# Editing an antibody Fv against glutaredoxin

The target is glutaredoxin from Thermodesulfobacteriota: MQPSDIKLYALSTCSHCRNCKEFLAQCGFEYDCVDVDRLEPGERRQVLEEIKNINPNLSFPTLVIGDKVVIGFKKEEIQEILNSR

The starting Fv, numbered sequentially along each chain: VH: EVQLLESGGGLVQPGGSLRLSCAASGFTFSDYRMSWVRQAPGKGLEWVSSISSNSGYIYYADSVKGRFTISRDNSKNTLYLQMNSLRAEDTAVYYCARDYVVNSNSGDYGMVWGQGTTVTVSS VL: QAVLTQPASLSASPGASASLTCTLRSGINVDNKFIYWYQQKPGSPPQYLLRYYSDAIKQQGSGVPSRFSGSKDASANAGILLISGLQSEDEADYYCMIRHNSAYVFGGGTKLTVL

Structure prediction before any mutation:
């Protein structure tokens, strides 16, 4: 399986987000993380609008794997998506 | 033994074109993402472009976007780089690199590099 | 500001250790990245040494001696390549690399001299 485009929207202070990052890394997957709480205000506003389109509740973590979206750290759901690829 | 053999380099004037090829052997070419990385004389490494195993995902460095086209032919185990509108700053050794496969059982996560082919853009 | 910053040169004695740093630009958190290290000797292509995410998640390249190891300094936002028991053949250019926004980014390289 080739590397997937894995995008993770997170807060740097969120334990569920840290657990998600560690899970992806333990499985050997590279991911691009946006720590939303570390963005400059204008960029943060734009990113929050992007997230709102795929997760209206603006909760973290929000994970995008290809065309699939996983809201929250749902280990079994993430594993199933990555294994089917 | 993994082998990557680049060819097609040469001397070309600014605005000219060249097509680089990379012949691959010793691994299942169609399983791997492939990349081009270049190195200007006396300078460091610069990633140029990558292509997924089935050509479904293609990425370019900003410095070459719109001028370079990466492609591959999995039936010939060959990677290509079409370089158009060449500039003096494109002068470099161009390396073909086998990128990596996620969750590979091989345990090899780094790029494997070819010998390089030299491109000189000079008037 | 460069995405990855490495010192241009470093010198160390045979048998000593060298610590090569790779500092990420603010806004890119080293804790979120696999840091890849490559060695390049004059006239040769680069060779993969190792990658490091954490002490539990790291991979050594085939045939790369265990005296090469990776780590991170989170307070400096940096990846680190440690080369212990330096030998004359370790004299080379060393590059770090990360994957960022679906692209690869290399540091500028460090020339290690073994005196």
């Amino acid at each position: 399986m080739q590397p997937s485009d894995i995008k993770l929207y997170a807060l740097s202070t969120c334990s569920h987000c840290r657990n998600c990052k560690e899970f992806l890394a333990q499985c050997g997957f590279e991911y691009d993380c946006v720590d939303v709480d570390r963005l400059e205000p204008g960029e943060r506003r734009q990113v929050l609008e992007e997230i709102k389109n795929i997760n209206p509740n603006l909760s973290f973590p929000t994970l995008v794997i290809g065309d699939k979206v996983v809201i929250g750290f749902k280990k079994e759901e993430i594993q199933e998506i990555l294994n089917s690829r | 033994e993994v082998q990557l053999l680049e060819s097609g380099g040469g001397l070309v004037q600014p605005g000219g074109s060249l097509r680089l090829s990379c012949a691959a052997s010793g691994f299942t070419f169609s399983d791997y993402r492939m990349s081009w990385v270049r190195q200007a004389p006396g300078k460091g490494l610069e990633w140029v472009s990558s292509i997924s195993s089935n050509s479904g995902y293609i990425y370019y460095a900003d410095s070459v976007k719109g001028r370079f086209t990466i492609s591959r032919d999995n039936s010939k185990n060959t990677l290509y780089l079409q370089m158009n509108s060449l500039r003096a700053e494109d002068t470099a050794v161009y390396y073909c690199a086998r990128d990596y496969v996620v969750n590979s059982n091989s345990g090899d996560y780094g790029m494997v590099w070819g010998q390089g082919t030299t491109v000189t853009v000079s008037s | 500001q460069a995405v990855l910053t490495q010192p241009a040169s470093l010198s160390a004695s045979p048998g000593a250790s060298a610590s090569l740093t790779c500092t990420l630009r603010s806004g890119i958190n080293v804790d979120n990245k696999f840091i890849y290290w490559y060695q390049q000797k004059p006239g040769s292509p680069p060779q993969y040494l190792l990658r490091y995410y954490s002490d539990a998640i790291k991979q050594q390249g085939s045939g790369v001696p265990s005296r090469f190891s990776g780590s991170k300094d989170a307070s400096a936002n940096a990846g680190i390549l440690l080369i212990s028991g330096l030998q004359s053949e370790d004299e080379a250019d060393y590059y770090c690399m990360i994957r960022h926004n679906s692209a690869y980014v290399f540091g500028g390289g460090t020339k290690l001299t073994v005196l």

All structures and binding outcomes described here come from computational prediction rather than measurement.

## The VL loops and their VH partners

The first candidate carries VL N29H. The predicted verdict is greatly improved binding. VL N29 only grazes target D35 and R38, whereas histidine at this CDR-L1 position lies against R38 and hydrogen-bonds to it. Nearby VL D31 gains a salt bridge to target R38, though it also comes close to the like charge of target D35. The ring probably offers the arginine a flat surface and helps hold it beside the aspartate. This candidate becomes the working design.

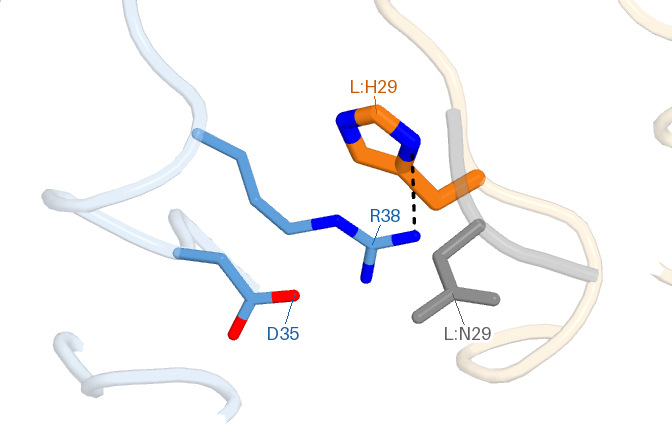
VL N29H beside target D35 and R38, with the old side chain gray, the new one orange and target residues blue. The close-ups each come from a single predicted structure, whose polar contacts are dashed; the description keeps to bonds found in a majority of the models.

The next candidate is VH Y59I + VH Y100A + VL R99D. According to the prediction, these edits make the binder far worse at holding the target. VH position 59 loses its hydrogen bond to target D5, and VH position 100 its packing against target P3. In CDR-L3, VL D99 reaches the backbone of target S4, but forfeits the salt bridge to D5 and puts negative charge beside target E30 and D32. Repulsion and the missing aromatic rings could both contribute.

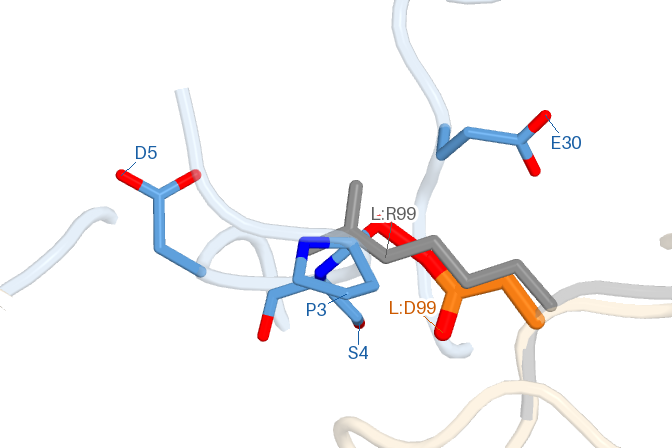
VL R99D with target P3, S4, D5 and E30.

If VL H29N + VL N32D + VL H100Y is applied, binding is expected to fall sharply. No reliable pose emerges, so only the old contacts offer clues. VL H29 holds target R38, VL N32 hydrogen-bonds to target K21 and D35, and VL H100 hardly meets target D32. A new aspartate might repel target D35, but giving up VL H29 could already account for much of the loss.

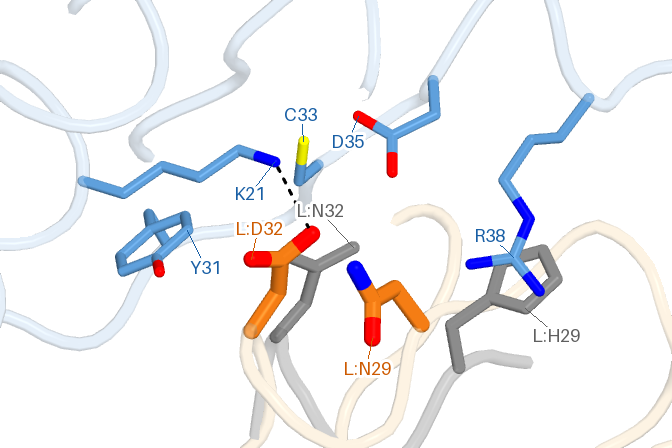
VL N32D + VL H29N with target K21, Y31, C33, D35 and R38.

Another candidate combines VL R51K + VL Y53L + VL I57V, in and beside CDR-L2. The computed verdict is greatly reduced binding. In the working design, framework residue VL R51 forms a salt bridge with target E30, VL Y53 rests against target A25 and Y31, and VL I57 covers the helical target residues A25 and Q26. Each replacement is smaller and may loosen the fit, though the candidate's placement is too uncertain to tell.

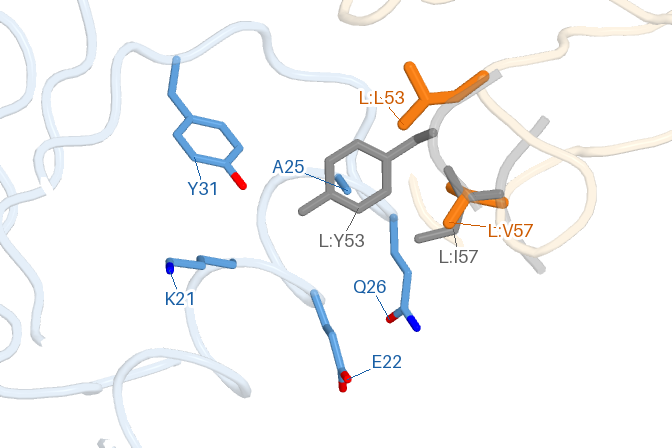
VL I57V + VL Y53L with target K21, E22, A25, Q26 and Y31.

The following candidate takes VL Y53L alone. The edit is predicted to make the binder much worse at holding the target, again without a dependable pose. Leucine remains hydrophobic, but has neither tyrosine's flat ring nor a way to keep its hydrogen bond to target Y31. This edit is enough for a large loss, which leaves open whether its earlier companions are harmful.

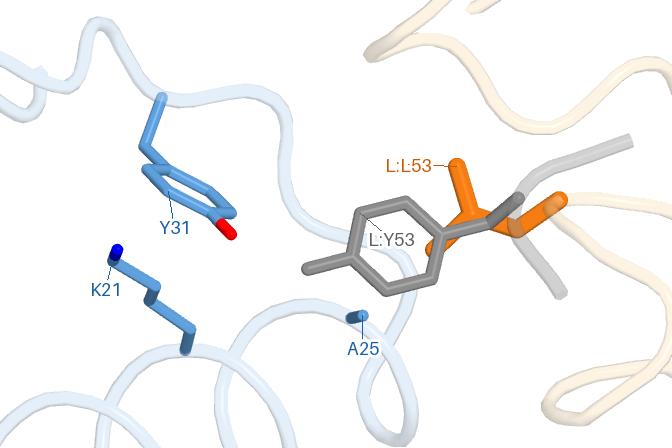
VL Y53L with target K21, A25 and Y31.

## The VH loops and the target's N-terminus

With VH N54D + VH N103S + VL H29N applied, modelled binding goes down. In CDR-H2, VH D54 loses the packing against target Q2. In CDR-H3, VH S103 gives up faint contacts with target M1, F29 and N83. VL N29 hydrogen-bonds to target D35 instead of R38, and the salt bridge from VL D31 to R38 disappears. That supports the idea that the histidine organizes this patch, although the edits' separate costs are unknown.

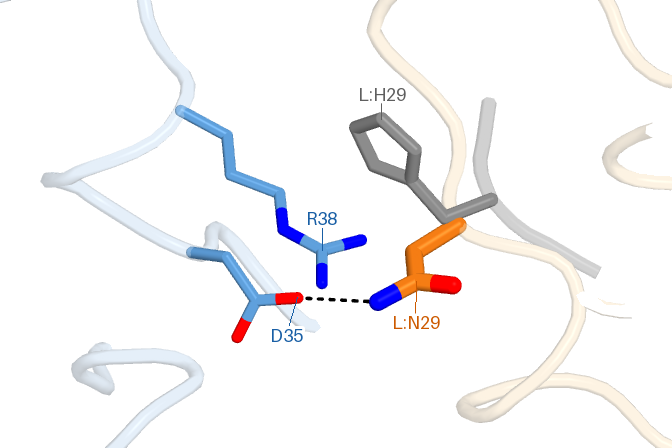
VL H29N with target D35 and R38.

For VH V102P + VL H29N + VL R99Y, the predicted verdict is reduced binding. VH V102 lies against target P3 and F29, while proline meets target M1 instead. VL Y99 keeps the packing on target E30 and exchanges the salt bridge to D5 for a hydrogen bond to the S4 backbone. The CDR-L1 contacts with target R38 vanish again, so this candidate says little about the tyrosine itself.

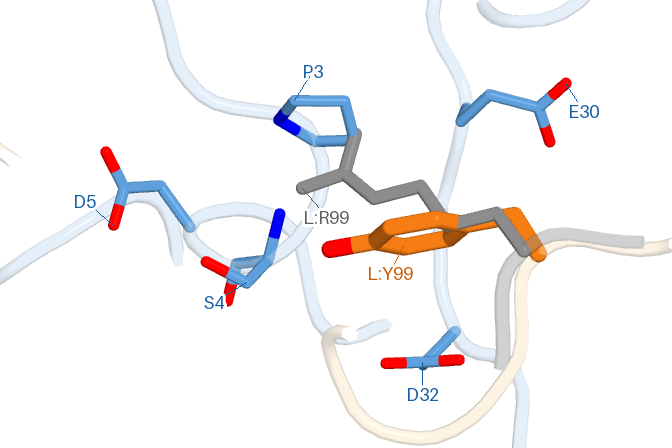
VL R99Y with target P3, S4, D5, E30 and D32.

Next comes VH Y59T + VH N103T + VL H29G. According to the prediction, the binder becomes far worse at holding the target. Its new contacts cannot be read with confidence. Threonine at VH position 59 is probably too short to reach target D5, and glycine has no side chain to offer target R38. VH N103 has only glancing contacts to lose.

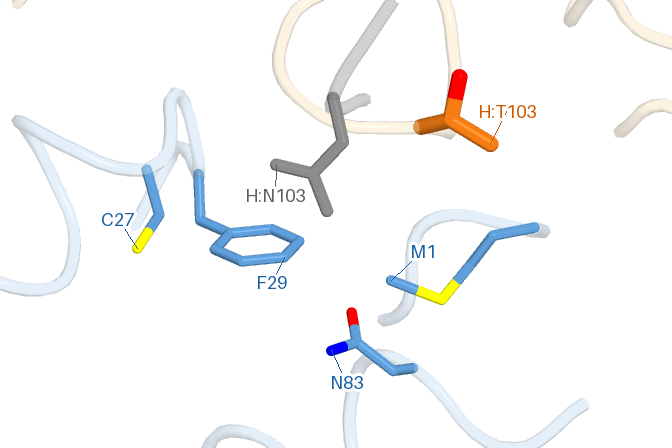
VH N103T, laid onto the working design's pose, with target M1, C27, F29 and N83.

If VH Y57K is applied, binding is predicted to go up. The CDR-H2 tyrosine skims target R85, and the lysine just reaches target D5. Positive charge may suit that acidic neighbor, but no salt bridge appears. The clearer gains lie elsewhere: VH V101 packs against target M1, VH V102 pairs backbone to backbone with M1, and VL R51 hydrogen-bonds to the backbone of target G28. The benefit may therefore be indirect. VH Y57K joins VL N29H in the working design.

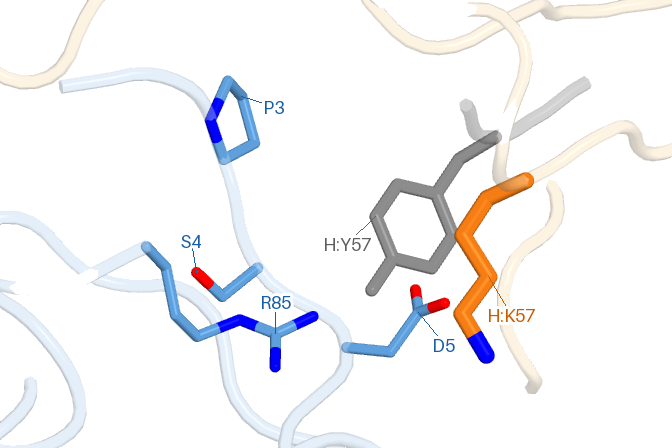
VH Y57K with target P3, S4, D5 and R85.

## CDR-L3, CDR-L1 and the target's charged surface

The next candidate carries VL R99L. The computed verdict is greatly reduced binding. Leucine keeps the packing against target E30 and adds P3, yet VH S53 stops hydrogen-bonding to target Q2 and VH V101 leaves target M1. The local contacts do not explain the loss. A purely hydrophobic side chain may suit these polar surroundings poorly and disturb the neighboring VH contacts.

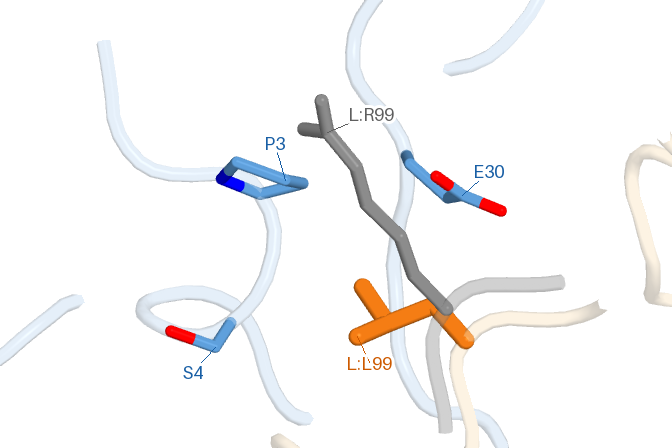
VL R99L with target P3, S4 and E30.

In CDR-L1, VL D31N is predicted to make the binder much worse at holding the target. Asparagine keeps the size of aspartate but removes its charge, ending both the like-charge approach to target D35 and the salt bridge to R38. It merely brushes target Y31, and contacts with target M1, G28 and D32 are lost elsewhere. The salt bridge appears to be worth more than the repulsion costs.

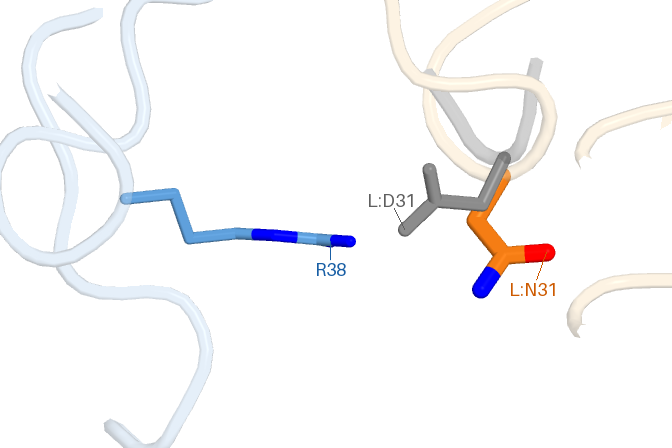
VL D31N with target R38.

If the binder receives VH Y59R + VH V102D + VL R99V, binding is expected to go down. VH R59 loses the hydrogen bond to target D5, despite its complementary charge. VH D102 gives up valine's contacts with target M1, G28 and F29, a largely nonpolar patch that probably disfavors an acid. VL V99 lies against target P3 and E30, as leucine does. The pose also shifts and VH S53 releases target Q2, so blame is hard to assign.

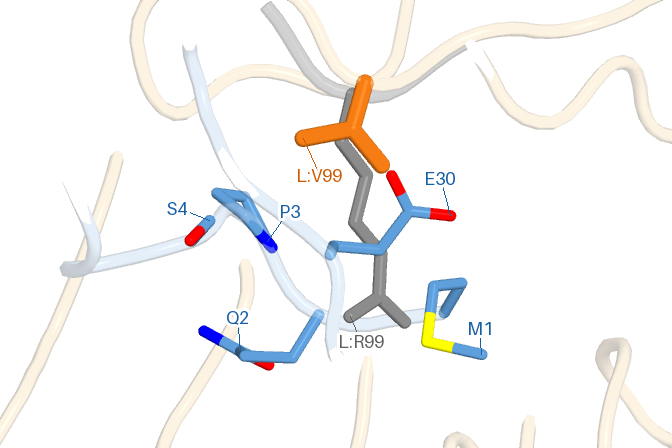
VL R99V with target M1, Q2, P3, S4 and E30.

On VH R33K + VH D99H + VL R99Y, the predicted verdict is improved binding. Where VL R99 packs only against target E30, tyrosine spreads across S4, E30, Y31 and D32 and hydrogen-bonds to the D5 backbone. In CDR-H1, VH K33 replaces marginal contacts with a hydrogen bond to target S4. VH position 99 makes no lasting contact before or after.

The surroundings rearrange too. VL Y104 engages target E30, which loses its salt bridge with VL R51 and its packing with VL F34 and Y36, while VH Y100 gains a hydrogen bond to the backbone of target G28. The new tyrosine plausibly contributes, but it is not isolated and also appears in an earlier losing combination. All three edits enter the working design.

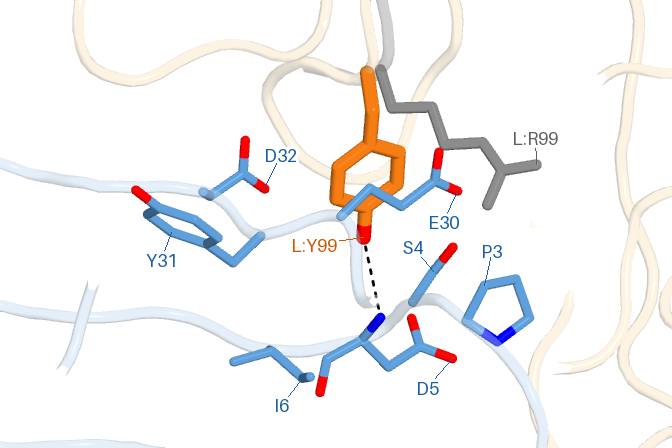
VL R99Y with target S4, D5, E30, Y31 and D32.

## CDR-H3 around target P3 and G28

The following candidate carries VH Y100R. According to the prediction, it is far worse at holding the target. Arginine preserves the hydrogen bond to target G28 but not the packing against P3. VH V101 and V102 lose contacts with target M1, and VL Y36 its hydrogen bond to target E30, although VH K33 gains a salt bridge there. Aromatic rings pack well against proline, and this pairing probably steadies the loop.

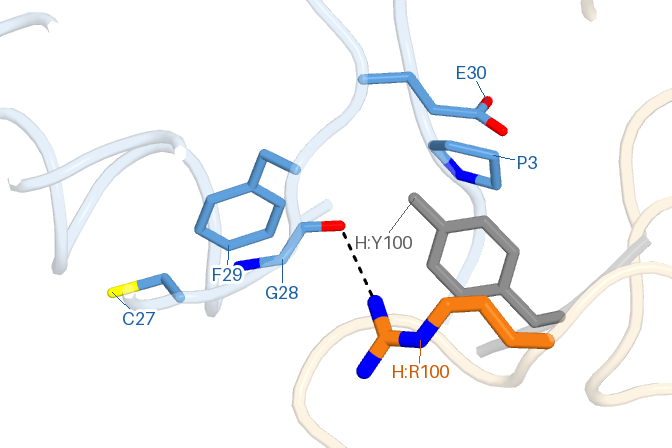
VH Y100R with target P3, C27, G28, F29 and E30.

With VH Y100H + VL D31A + VL Y99R applied, computed binding drops steeply. VH H100 only grazes target Q2 and G28, and VL A31 cannot form the salt bridge to target R38. VL R99 trades broad packing for salt bridges with target D5 and D32, while still resting on E30. Those new charge pairs apparently cannot offset the combined losses.

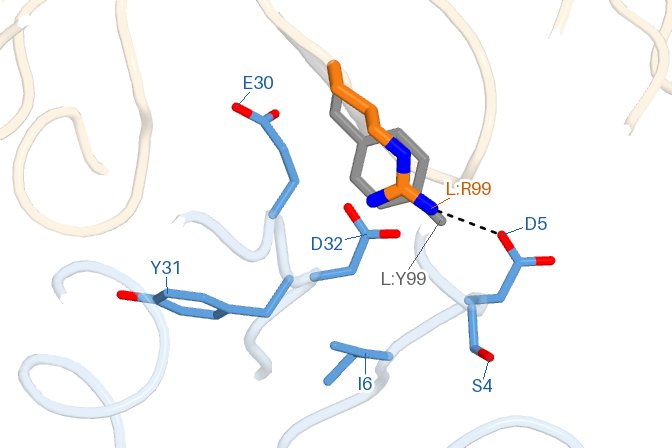
VL Y99R with target S4, D5, E30, Y31 and D32.

For VH Y100K + VH Y109F + VL I57Y, the modelled verdict is greatly reduced binding. VH F109 packs more closely against target G28, and VL Y57 adds target E22 to the existing contacts with A25 and Q26. However, VH K100 makes no stable contact, and contacts with target M1, Q2 and G28 are lost elsewhere. Removing VH Y100 is the likeliest cause, given the arginine result, but the other edits may share the cost.

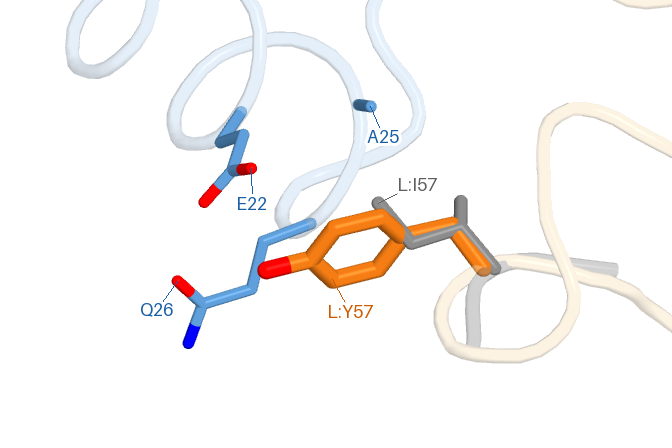
VL I57Y with target E22, A25 and Q26.

## The interface as a whole

The best design carries VH R33K + VH Y57K + VH D99H + VL N29H + VL R99Y. Its interface is confidently modelled, and its predicted binding is far better than that of the starting Fv.

Its sequence: VH: EVQLLESGGGLVQPGGSLRLSCAASGFTFSDYKMSWVRQAPGKGLEWVSSISSNSGKIYYADSVKGRFTISRDNSKNTLYLQMNSLRAEDTAVYYCARHYVVNSNSGDYGMVWGQGTTVTVSS VL: QAVLTQPASLSASPGASASLTCTLRSGIHVDNKFIYWYQQKPGSPPQYLLRYYSDAIKQQGSGVPSRFSGSKDASANAGILLISGLQSEDEADYYCMIYHNSAYVFGGGTKLTVL

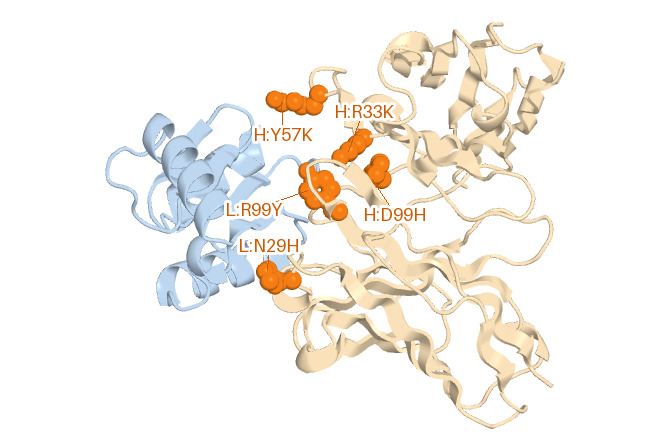
The whole final complex, with the target pale blue, the binder pale orange and side chains that differ from the start as orange spheres.

The predictions favor rings that can both pack and hydrogen-bond, supported by well-placed charges. Single edits give the firmest evidence: histidine at VL 29 and aspartate at VL 31 for target R38, tyrosine at VL 53 for target A25 and Y31, tyrosine at VH 100 for target P3 and G28, and lysine at VH 57 near target D5.

Combined edits lend more tentative support to VL Y99 across target S4 and E30 to D32, favored alongside VH K33 and H99. They also suggest keeping VH Y59 for target D5 and the hydrophobic VH V102 for target M1 and F29.

The predictions disfavor replacing VL H29, VL Y53 or VH Y100, neutralizing VL D31, and putting an aliphatic or, less certainly, acidic side chain at VL 99. An added local contact is a poor guide on its own, since several losing candidates gain one while shedding VH contacts with target M1 and Q2.